Side-chain changes in a nanobody designed against an FCP1 homology domain

The target was a bacterial FCP1 homology domain-containing protein.

Target sequence: MNIFFDVDDTLITWDVKLRPDVVDVFKKLREDGHTIYLWSGYGPRWEVVRRFDLHEHIVDCFWKPLYDHHERLPELKVPFVPDFVIDDHVEIVNAFGGIHIVPASDNFQDDKEMWRVYEAIVAHAANLDASTAASDG

Starting nanobody, numbered sequentially along the chain: QVQLQESGGGLVQPGGSLRLSCAASGSISNIIKTGWYRQAPGKQRELVAAIDIFGRTKYADSVKGRFTISRDNAKNTVYLQMNSLKPEDTAVYYCTALARGESDPYWGQGTQVTVSS

Computed backbone of the complex, before any changes:
């Protein structure tokens, strides 16, 4: 799947600290055969990719459509509709399909959200495979 | 580069109010988020309030309902209205801003807020 992560309050805190388990979850998603993209209402966040050494995991970074979501993808040069999105804003998840994530906070010791997101992606991928097999192709 | 200048700190009695100001100057057209952190003696720095270019706000649970962040774009200034102040609000308050394309926030020098009888 082509998986899109929001950046601010999804992967990083307000003061630009990396949320727990991001690198480990990205590694597992790649091992599972997924492609990972970032997008943000603030524009392509390549500076975050550089700061946290994420270039091995991230295929591309885009502007996120904050309104007219599907219609604006070509204008923002997003080459396809995301298969699954992770965002702290419910309206983005509702527009593209995916999972809502609790916004990043300073309390890292109890933050297991990245692994909960990983489990949701695994479950979604398994349901797609089951549906494809049941539909007889 | 971006320069941040805080003002409005001081000594106030419990239950009192203060308004902090953060004036931004320099290469300010690329600022995407502005906020306030505070650090009390012997404690870690913590986010108090923030506002982004879309007007979206965020507050620490300990200040919700008492503090209000706002922005005056004409003056390139962000305000923190602090009401119903408590002794536990005593800290150095830092203005911070993040610019598009930069990986580290800018920080002001800080302004002392002291809430004491």
């Amino acid at each position: 799947m082509n998986i899109f992560f929001d950046v601010d309050d999804t992967l990083i805190t307000w003061d630009v600290k990396l949320r727990p388990d991001v690198v480990d979850v990205f590694k597992k998603l790649r091992e599972d055969g997924h492609t990972i993209y970032l997008w943000s209402g603030y524009g392509p966040r390549w500076e975050v990719v550089r700061r946290f050494d994420l270039h091995e995991h991230i295929v591309d970074c885009f502007w996120k459509p904050l309104y007219d979501h599907h219609e604006r993808l070509p204008e923002l040069k997003v080459p396809f509709v995301p298969d699954f999105v992770i965002d702290d804003h419910v309206e983005i998840v509702n527009a593209f399909g995916g999972i809502h994530i609790v916004p990043a906070s300073d309390n890292f010791q109890d933050d297991k959200e990245m692994w909960r997101v990983y489990e949701a992606i695994v479950a979604h991928a398994a349901n797609l495979d089951a549906s494809t097999a049941a539909s007889d192709g | 580069q971006v320069q941040l200048q805080e003002s409005g700190g001081g000594l106030v009695q419990p239950g009192g109010s203060l308004r902090l100001s953060c004036a931004a100057s320099g290469s300010i057209s690329n600022i995407i988020k502005t906020g306030w952190y505070r650090q009390a003696p012997g404690k870690q720095r913590e986010l108090v309030a923030a506002i982004d270019i879309f007007g979206r706000t965020k507050y620490a649970d300990s200040v919700k309902g008492r503090f209000t962040i706002s922005r005056d774009n004409a003056k390139n200034t962000v305000y923190l209205q602090m009401n119903s102040l408590k002794p536990e609000d005593t800290a150095v308050y830092y203005c911070t801003a993040l610019a598009r394309g930069e990986s580290d926030p800018y920080w002001g020098q800080g302004t002392q807020v002291t809430v004491s009888s």

All structures and statements about binding here came from computation, not experiment.

The first variant carried T34N in the binder's CDR1, where threonine only grazed the target's W14. Predicted binding was essentially unchanged, and the swap was not kept. Asparagine lay just as loosely against W14, suggesting that neither small polar side chain contributed much.

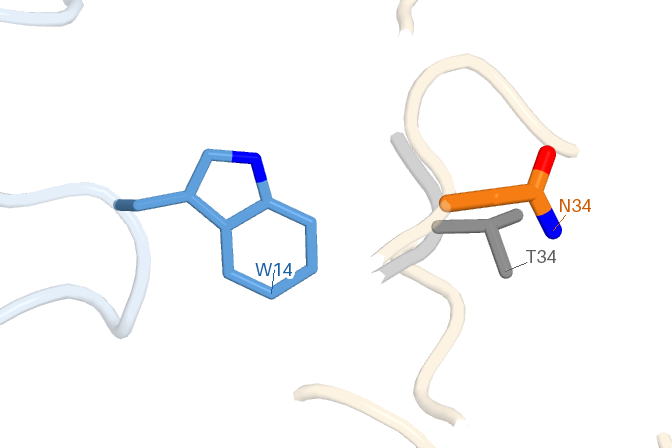
T34N beside the target's W14, with the old side chain in gray, the new one in orange and target residues in blue. Here and below, any dashes link polar atoms that lie close in one sampled model; only those that persist from model to model count as bonds in the text.

S103G removed a CDR3 side chain that rested against the target's helical residues E47 and R51. It came out level with the starting design in the prediction and was set aside. Glycine made a backbone hydrogen bond to R51, which may have offset the lost packing.

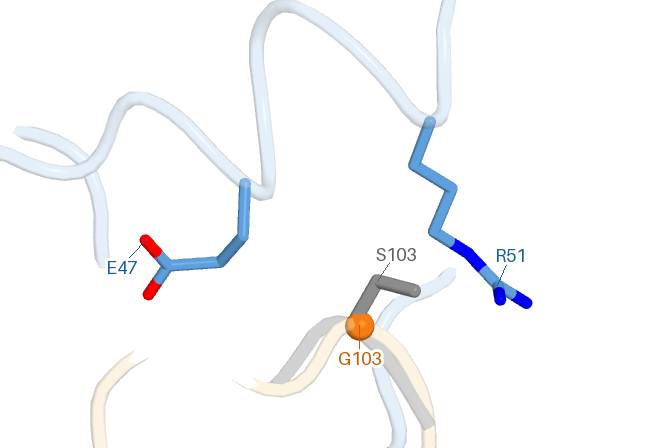
S103G with the target's E47 and R51.

S103W replaced the same serine, against the target's E47 and R51, with tryptophan. This variant was predicted to bind more weakly and was dropped. It could not be placed reliably on the target, perhaps because the indole ring was too bulky for the space beside the helix.

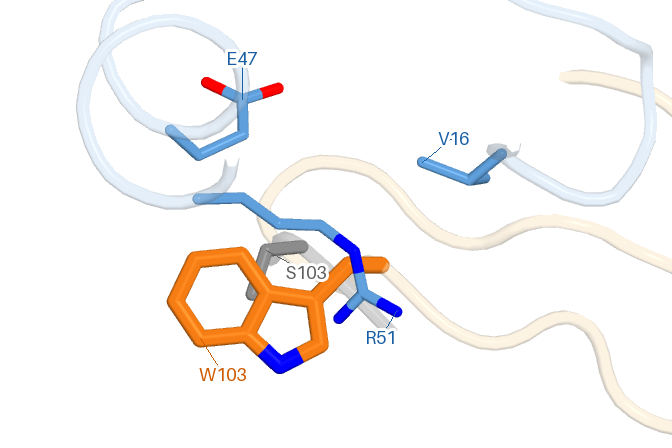
S103W with the target's V16, E47 and R51.

K33N changed a CDR1 lysine that formed a salt bridge with the target's D8 and lay against W14 and Y42. It came out far behind in the prediction and was discarded. No dependable binding arrangement emerged. Short, neutral asparagine presumably lacked both the reach and the charge to pair with D8.

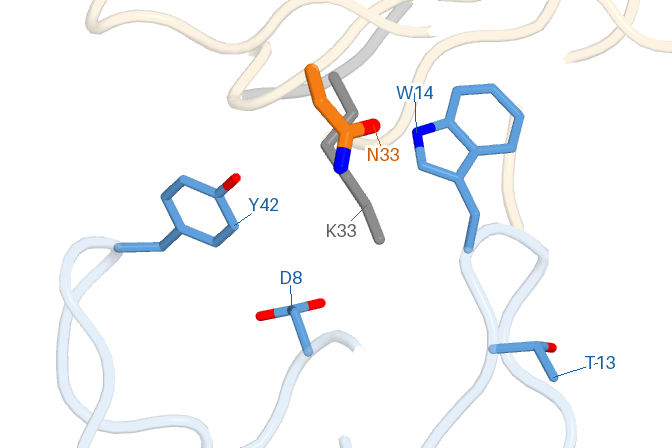
K33N with the target's D8, T13, W14 and Y42.

The neighbouring binder residue, an isoleucine packed against the target's Y42, was altered by I32T. Predicted binding was much weaker, so isoleucine stayed. The position of this variant on the target was uncertain, but threonine is smaller and more polar, and probably covered the tyrosine ring less well.

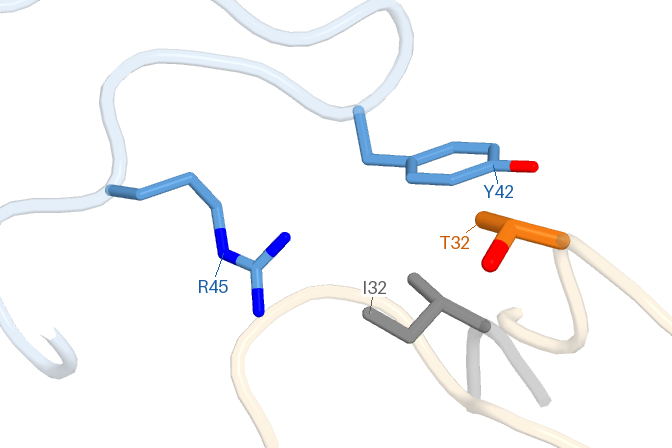
I32T with the target's Y42 and R45.

In CDR2, F54M replaced a phenylalanine that sat against the target's loop residues G41, Y42 and L66. The variant fell behind in the prediction and was not retained. Methionine still touched Y42 and L66 but not G41, and the binder's I53 lost contact with Y42. A flat ring may have suited this surface better than a flexible chain.

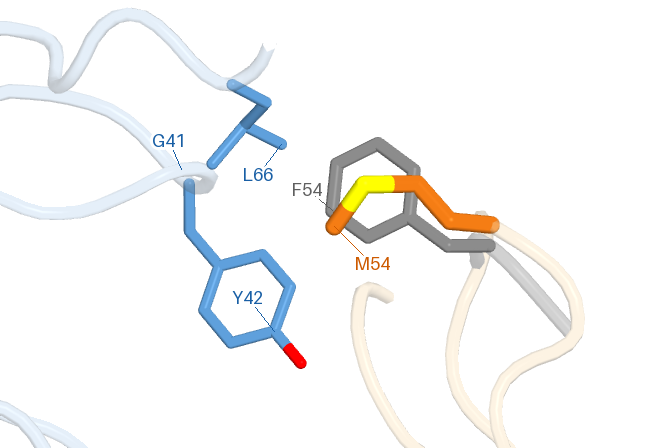
F54M with the target's G41, Y42 and L66.

E102R reversed the charge of a CDR3 residue that only brushed the target's E47. The prediction hardly moved, and glutamate remained. Arginine skimmed the target's R45 and E47 without forming a salt bridge, so the position seemed too peripheral for its charge to matter.

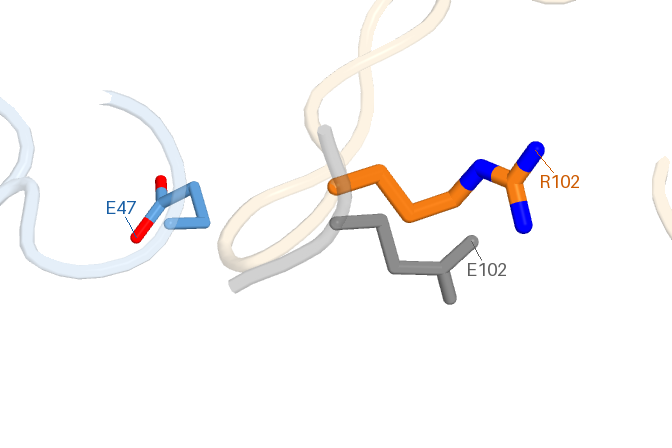
E102R with the target's E47.

S103T added a methyl group to the binder serine lying against the target's E47 and R51. This variant was predicted to bind much more tightly and became the best design so far. Threonine packed against V16 and V48 as well as E47 and R51, and hydrogen-bonded to R51 through both backbone and side chain, although the binder's K33 lost its packing on Y42. The methyl probably filled a small hydrophobic space that glycine and serine left empty and tryptophan overfilled.

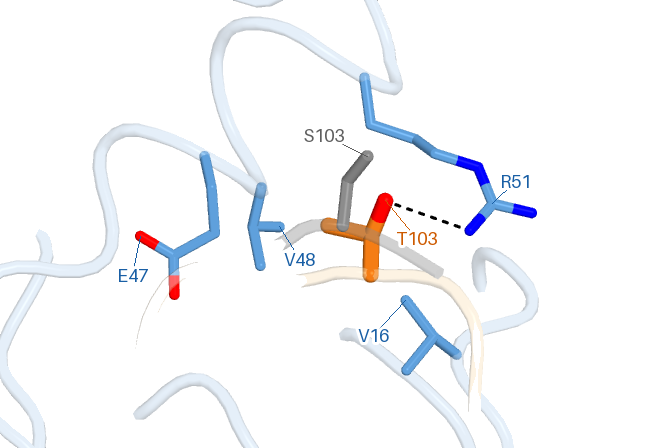
S103T with the target's V16, E47, V48 and R51.

The next variant added D52N/L98W/G101P to that design. The binder's D52 had hydrogen-bonded to and packed on the target's Y42, L98 had rested on V16, and G101 had scarcely reached E47. The combination was predicted to bind more weakly and was abandoned. The binder shifted on the target: N52 kept the hydrogen bond but not the packing, W98 lay on W14 and D15 instead of V16, and P101 stayed marginal. The binder's R56 gained contact with H89, and R100 with the backbone of P44, but framework residue Y37 lost W14 and D15. The large tryptophan may have displaced Y37, though no single swap could be blamed.

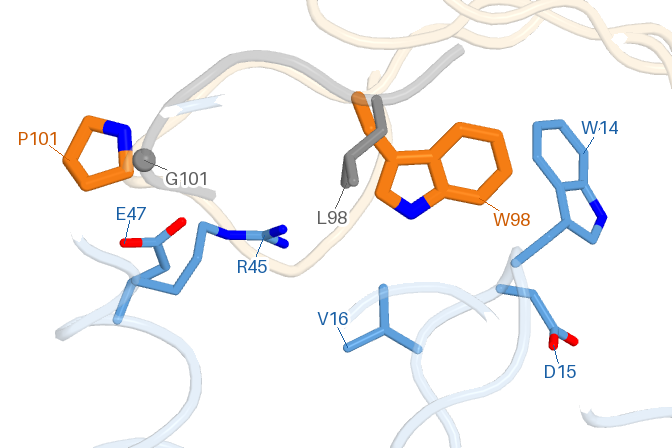
L98W/G101P with the target's W14, D15, V16, R45 and E47.

Another combination, F54H/T96V/G101F, changed the binder phenylalanine on the target's G41, Y42 and L66, a CDR3 threonine on W14, and the glycine at the edge of E47. It came out ahead in the prediction and was carried forward whole. H54 kept the packing on Y42 and L66 and added a hydrogen bond to the backbone of G41. V96 still lay on W14, F101 hardly touched E47, and the binder's R56 packed on and hydrogen-bonded to H89. A ring able to hydrogen-bond and a more hydrophobic neighbour for W14 were both plausible gains, but neither was tested alone.

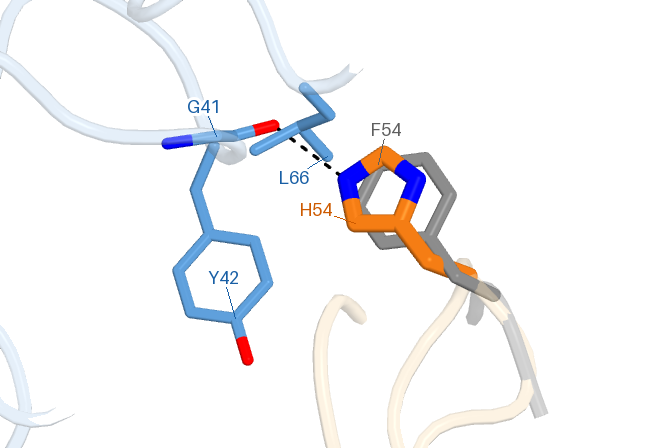
F54H with the target's G41, Y42 and L66.

K33L/F101R/E102H came next. The binder's K33 now paired with the target's D8, packed on W14 and hydrogen-bonded to its backbone, whereas F101 only grazed E47, and E102 only R45 and E47. The prediction put this variant far behind the best design so far, and it was dropped. It had no trustworthy placement on the target. Loss of the lysine was the likeliest cause, given K33N, although the other swaps could have contributed.

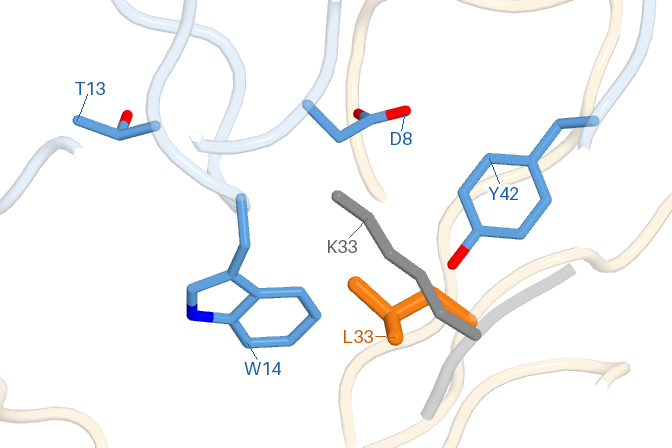
K33L with the target's D8, T13, W14 and Y42.

P105L replaced a CDR3 proline that packed against the target's D15. The variant was predicted to bind more tightly and became the best design so far. Leucine packed on the same residue, so the contacts did not explain the gain. Freeing the backbone from the proline ring may have let the loop settle better.

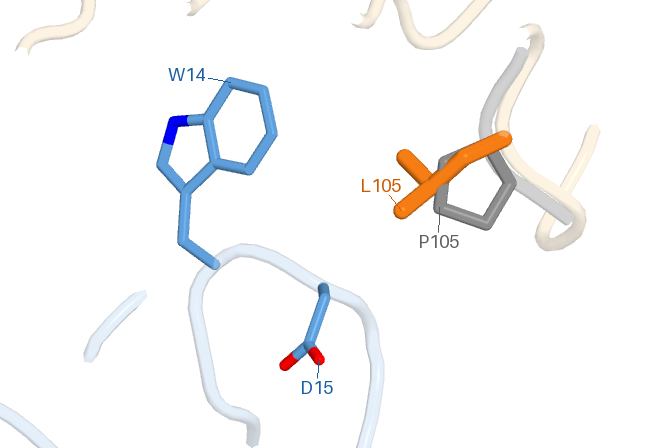
P105L with the target's W14 and D15.

F101G restored the binder's original glycine where phenylalanine made glancing contact with the target's E47. The two designs were about even in the prediction, and phenylalanine stayed. Glycine formed a backbone hydrogen bond to E47. The ring's dispensability suggested that the earlier combined gain owed more to F54H, T96V or both.

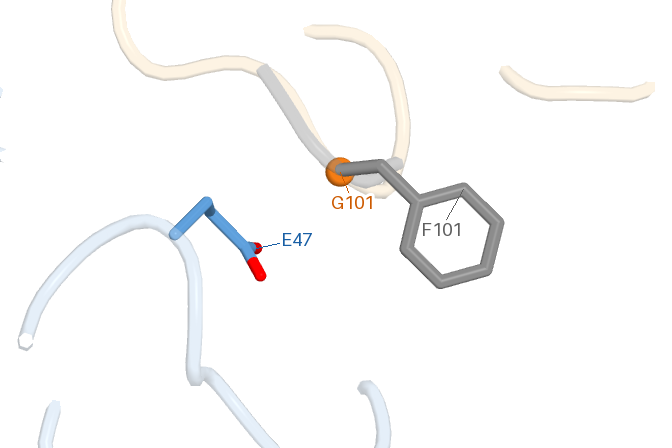
F101G with the target's E47.

F101L put leucine in place of that same binder ring at the margin of the target's E47. It made no appreciable difference to predicted binding and was not adopted. Leucine also barely reached E47, consistent with a side chain lying largely outside the interface.

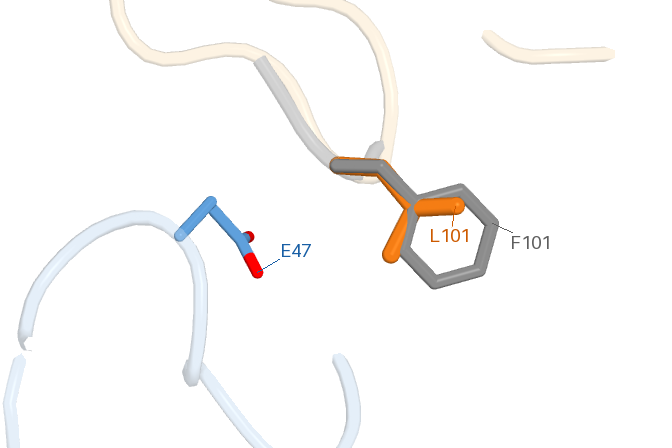
F101L with the target's E47.

D52E lengthened the CDR2 aspartate that hydrogen-bonded to and packed against the target's Y42. Much weaker binding was predicted, and the swap was rejected. Glutamate kept those contacts, and the binder's L105 gained packing on W14, but T103 lost its hydrogen bonds to the target's R51 and D104 lost its salt bridge there. The extra methylene may have nudged the binder enough to loosen CDR3 from the helix.

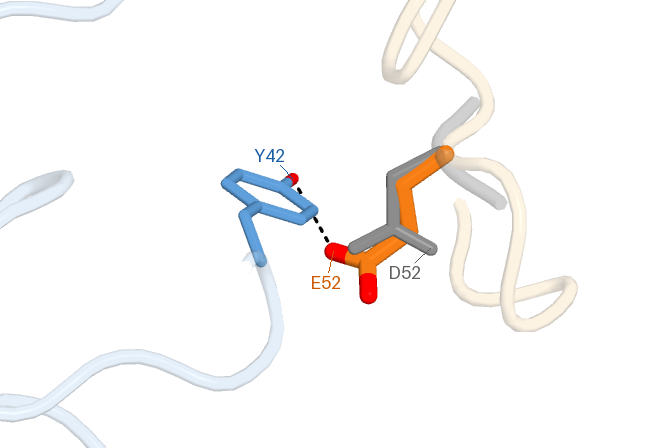
D52E with the target's Y42.

K33F put an aromatic ring in place of the binder lysine that engaged the target's D8 and W14. This variant came out far behind in the prediction and was discarded. Phenylalanine packed on W14 but made neither the salt bridge nor the hydrogen bond. New contacts from the binder's R100 to W63 and from the F101 backbone to E47 evidently did not compensate. Together with the other swaps here, this pointed to the lysine's charged tip as the feature that mattered.

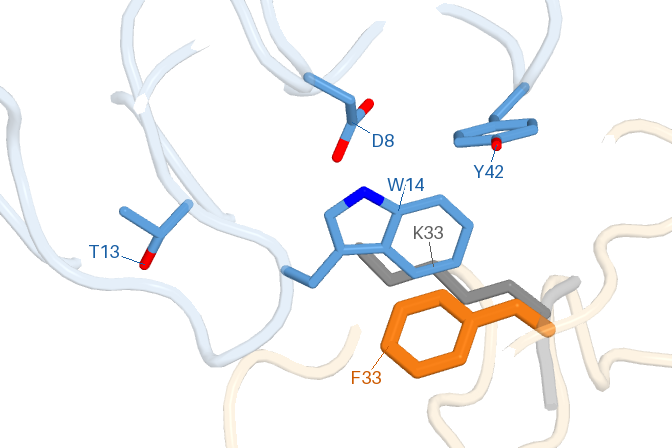
K33F with the target's D8, T13, W14 and Y42.

R56W changed a CDR2 arginine that packed on and hydrogen-bonded to the target's H89 and formed a salt bridge with E91, while lying near the positively charged K64. Predicted binding stayed about the same, and arginine was retained. Tryptophan kept only the packing on H89. Relief of the repulsion from K64 may have balanced the lost polar contacts.

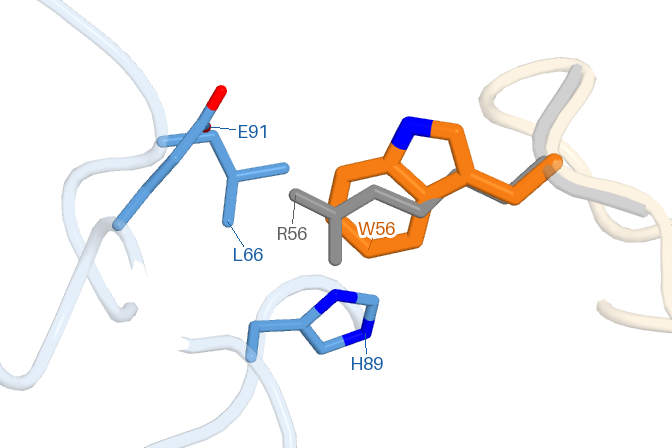
R56W with the target's L66, H89 and E91.

R100T shortened a CDR3 arginine that hydrogen-bonded to the backbone of the target's Y42. The variant drew level in the prediction and was not taken up. Threonine only brushed Y42, implying that the hydrogen bond had been worth little, as is common where water competes.

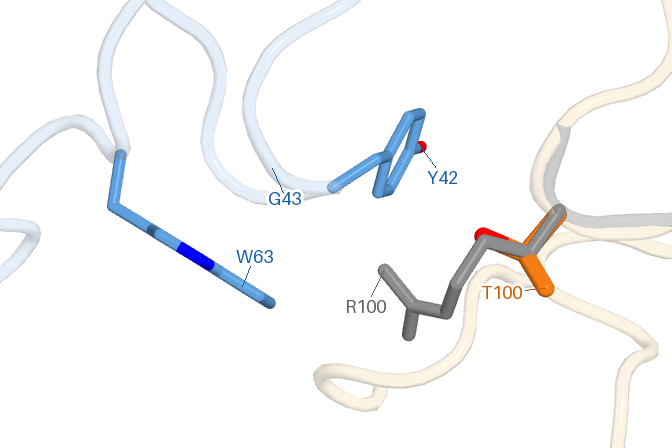
R100T with the target's Y42, G43 and W63.

The best design overall carried F54H/T96V/G101F/S103T/P105L. It was predicted to bind much more tightly than the starting nanobody, with a confidently modelled interface.

Final sequence: QVQLQESGGGLVQPGGSLRLSCAASGSISNIIKTGWYRQAPGKQRELVAAIDIHGRTKYADSVKGRFTISRDNAKNTVYLQMNSLKPEDTAVYYCVALARFETDLYWGQGTQVTVSS

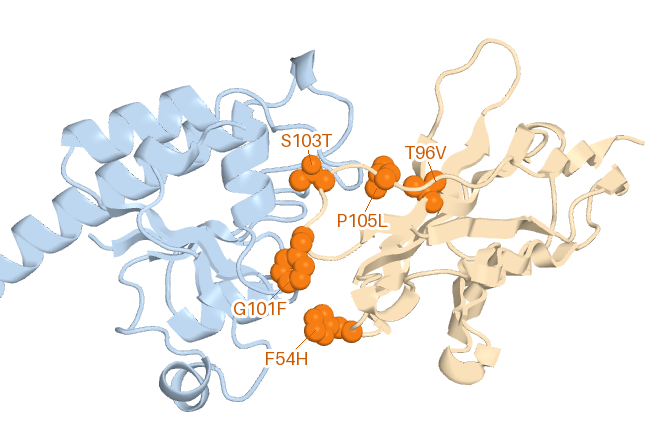
The final complex, with the target in pale blue, the binder in pale orange and side chains that differ from the start as orange spheres.

The predictions favored a binder that surrounded the target's W14 and Y42 with close packing and secured D8 and R51 with polar contacts. On the binder, this meant lysine at 33 to reach D8, hydrophobic isoleucine at 32 and short aspartate at 52 against Y42, and threonine at 103 to fit beside V16 and V48 while bonding to R51, with D104 supplying a salt bridge. A ring was preferred to methionine at 54, and leucine to proline at 105. The binder's Y37, L47, A50 and V96 lined W14, although none was varied alone. Positions 34, 56, 100, 101 and 102 tolerated the single swaps tried, without gain. The predictions argued against removing the charge at 33, putting a smaller polar residue at 32, lengthening the acid at 52 or crowding position 103.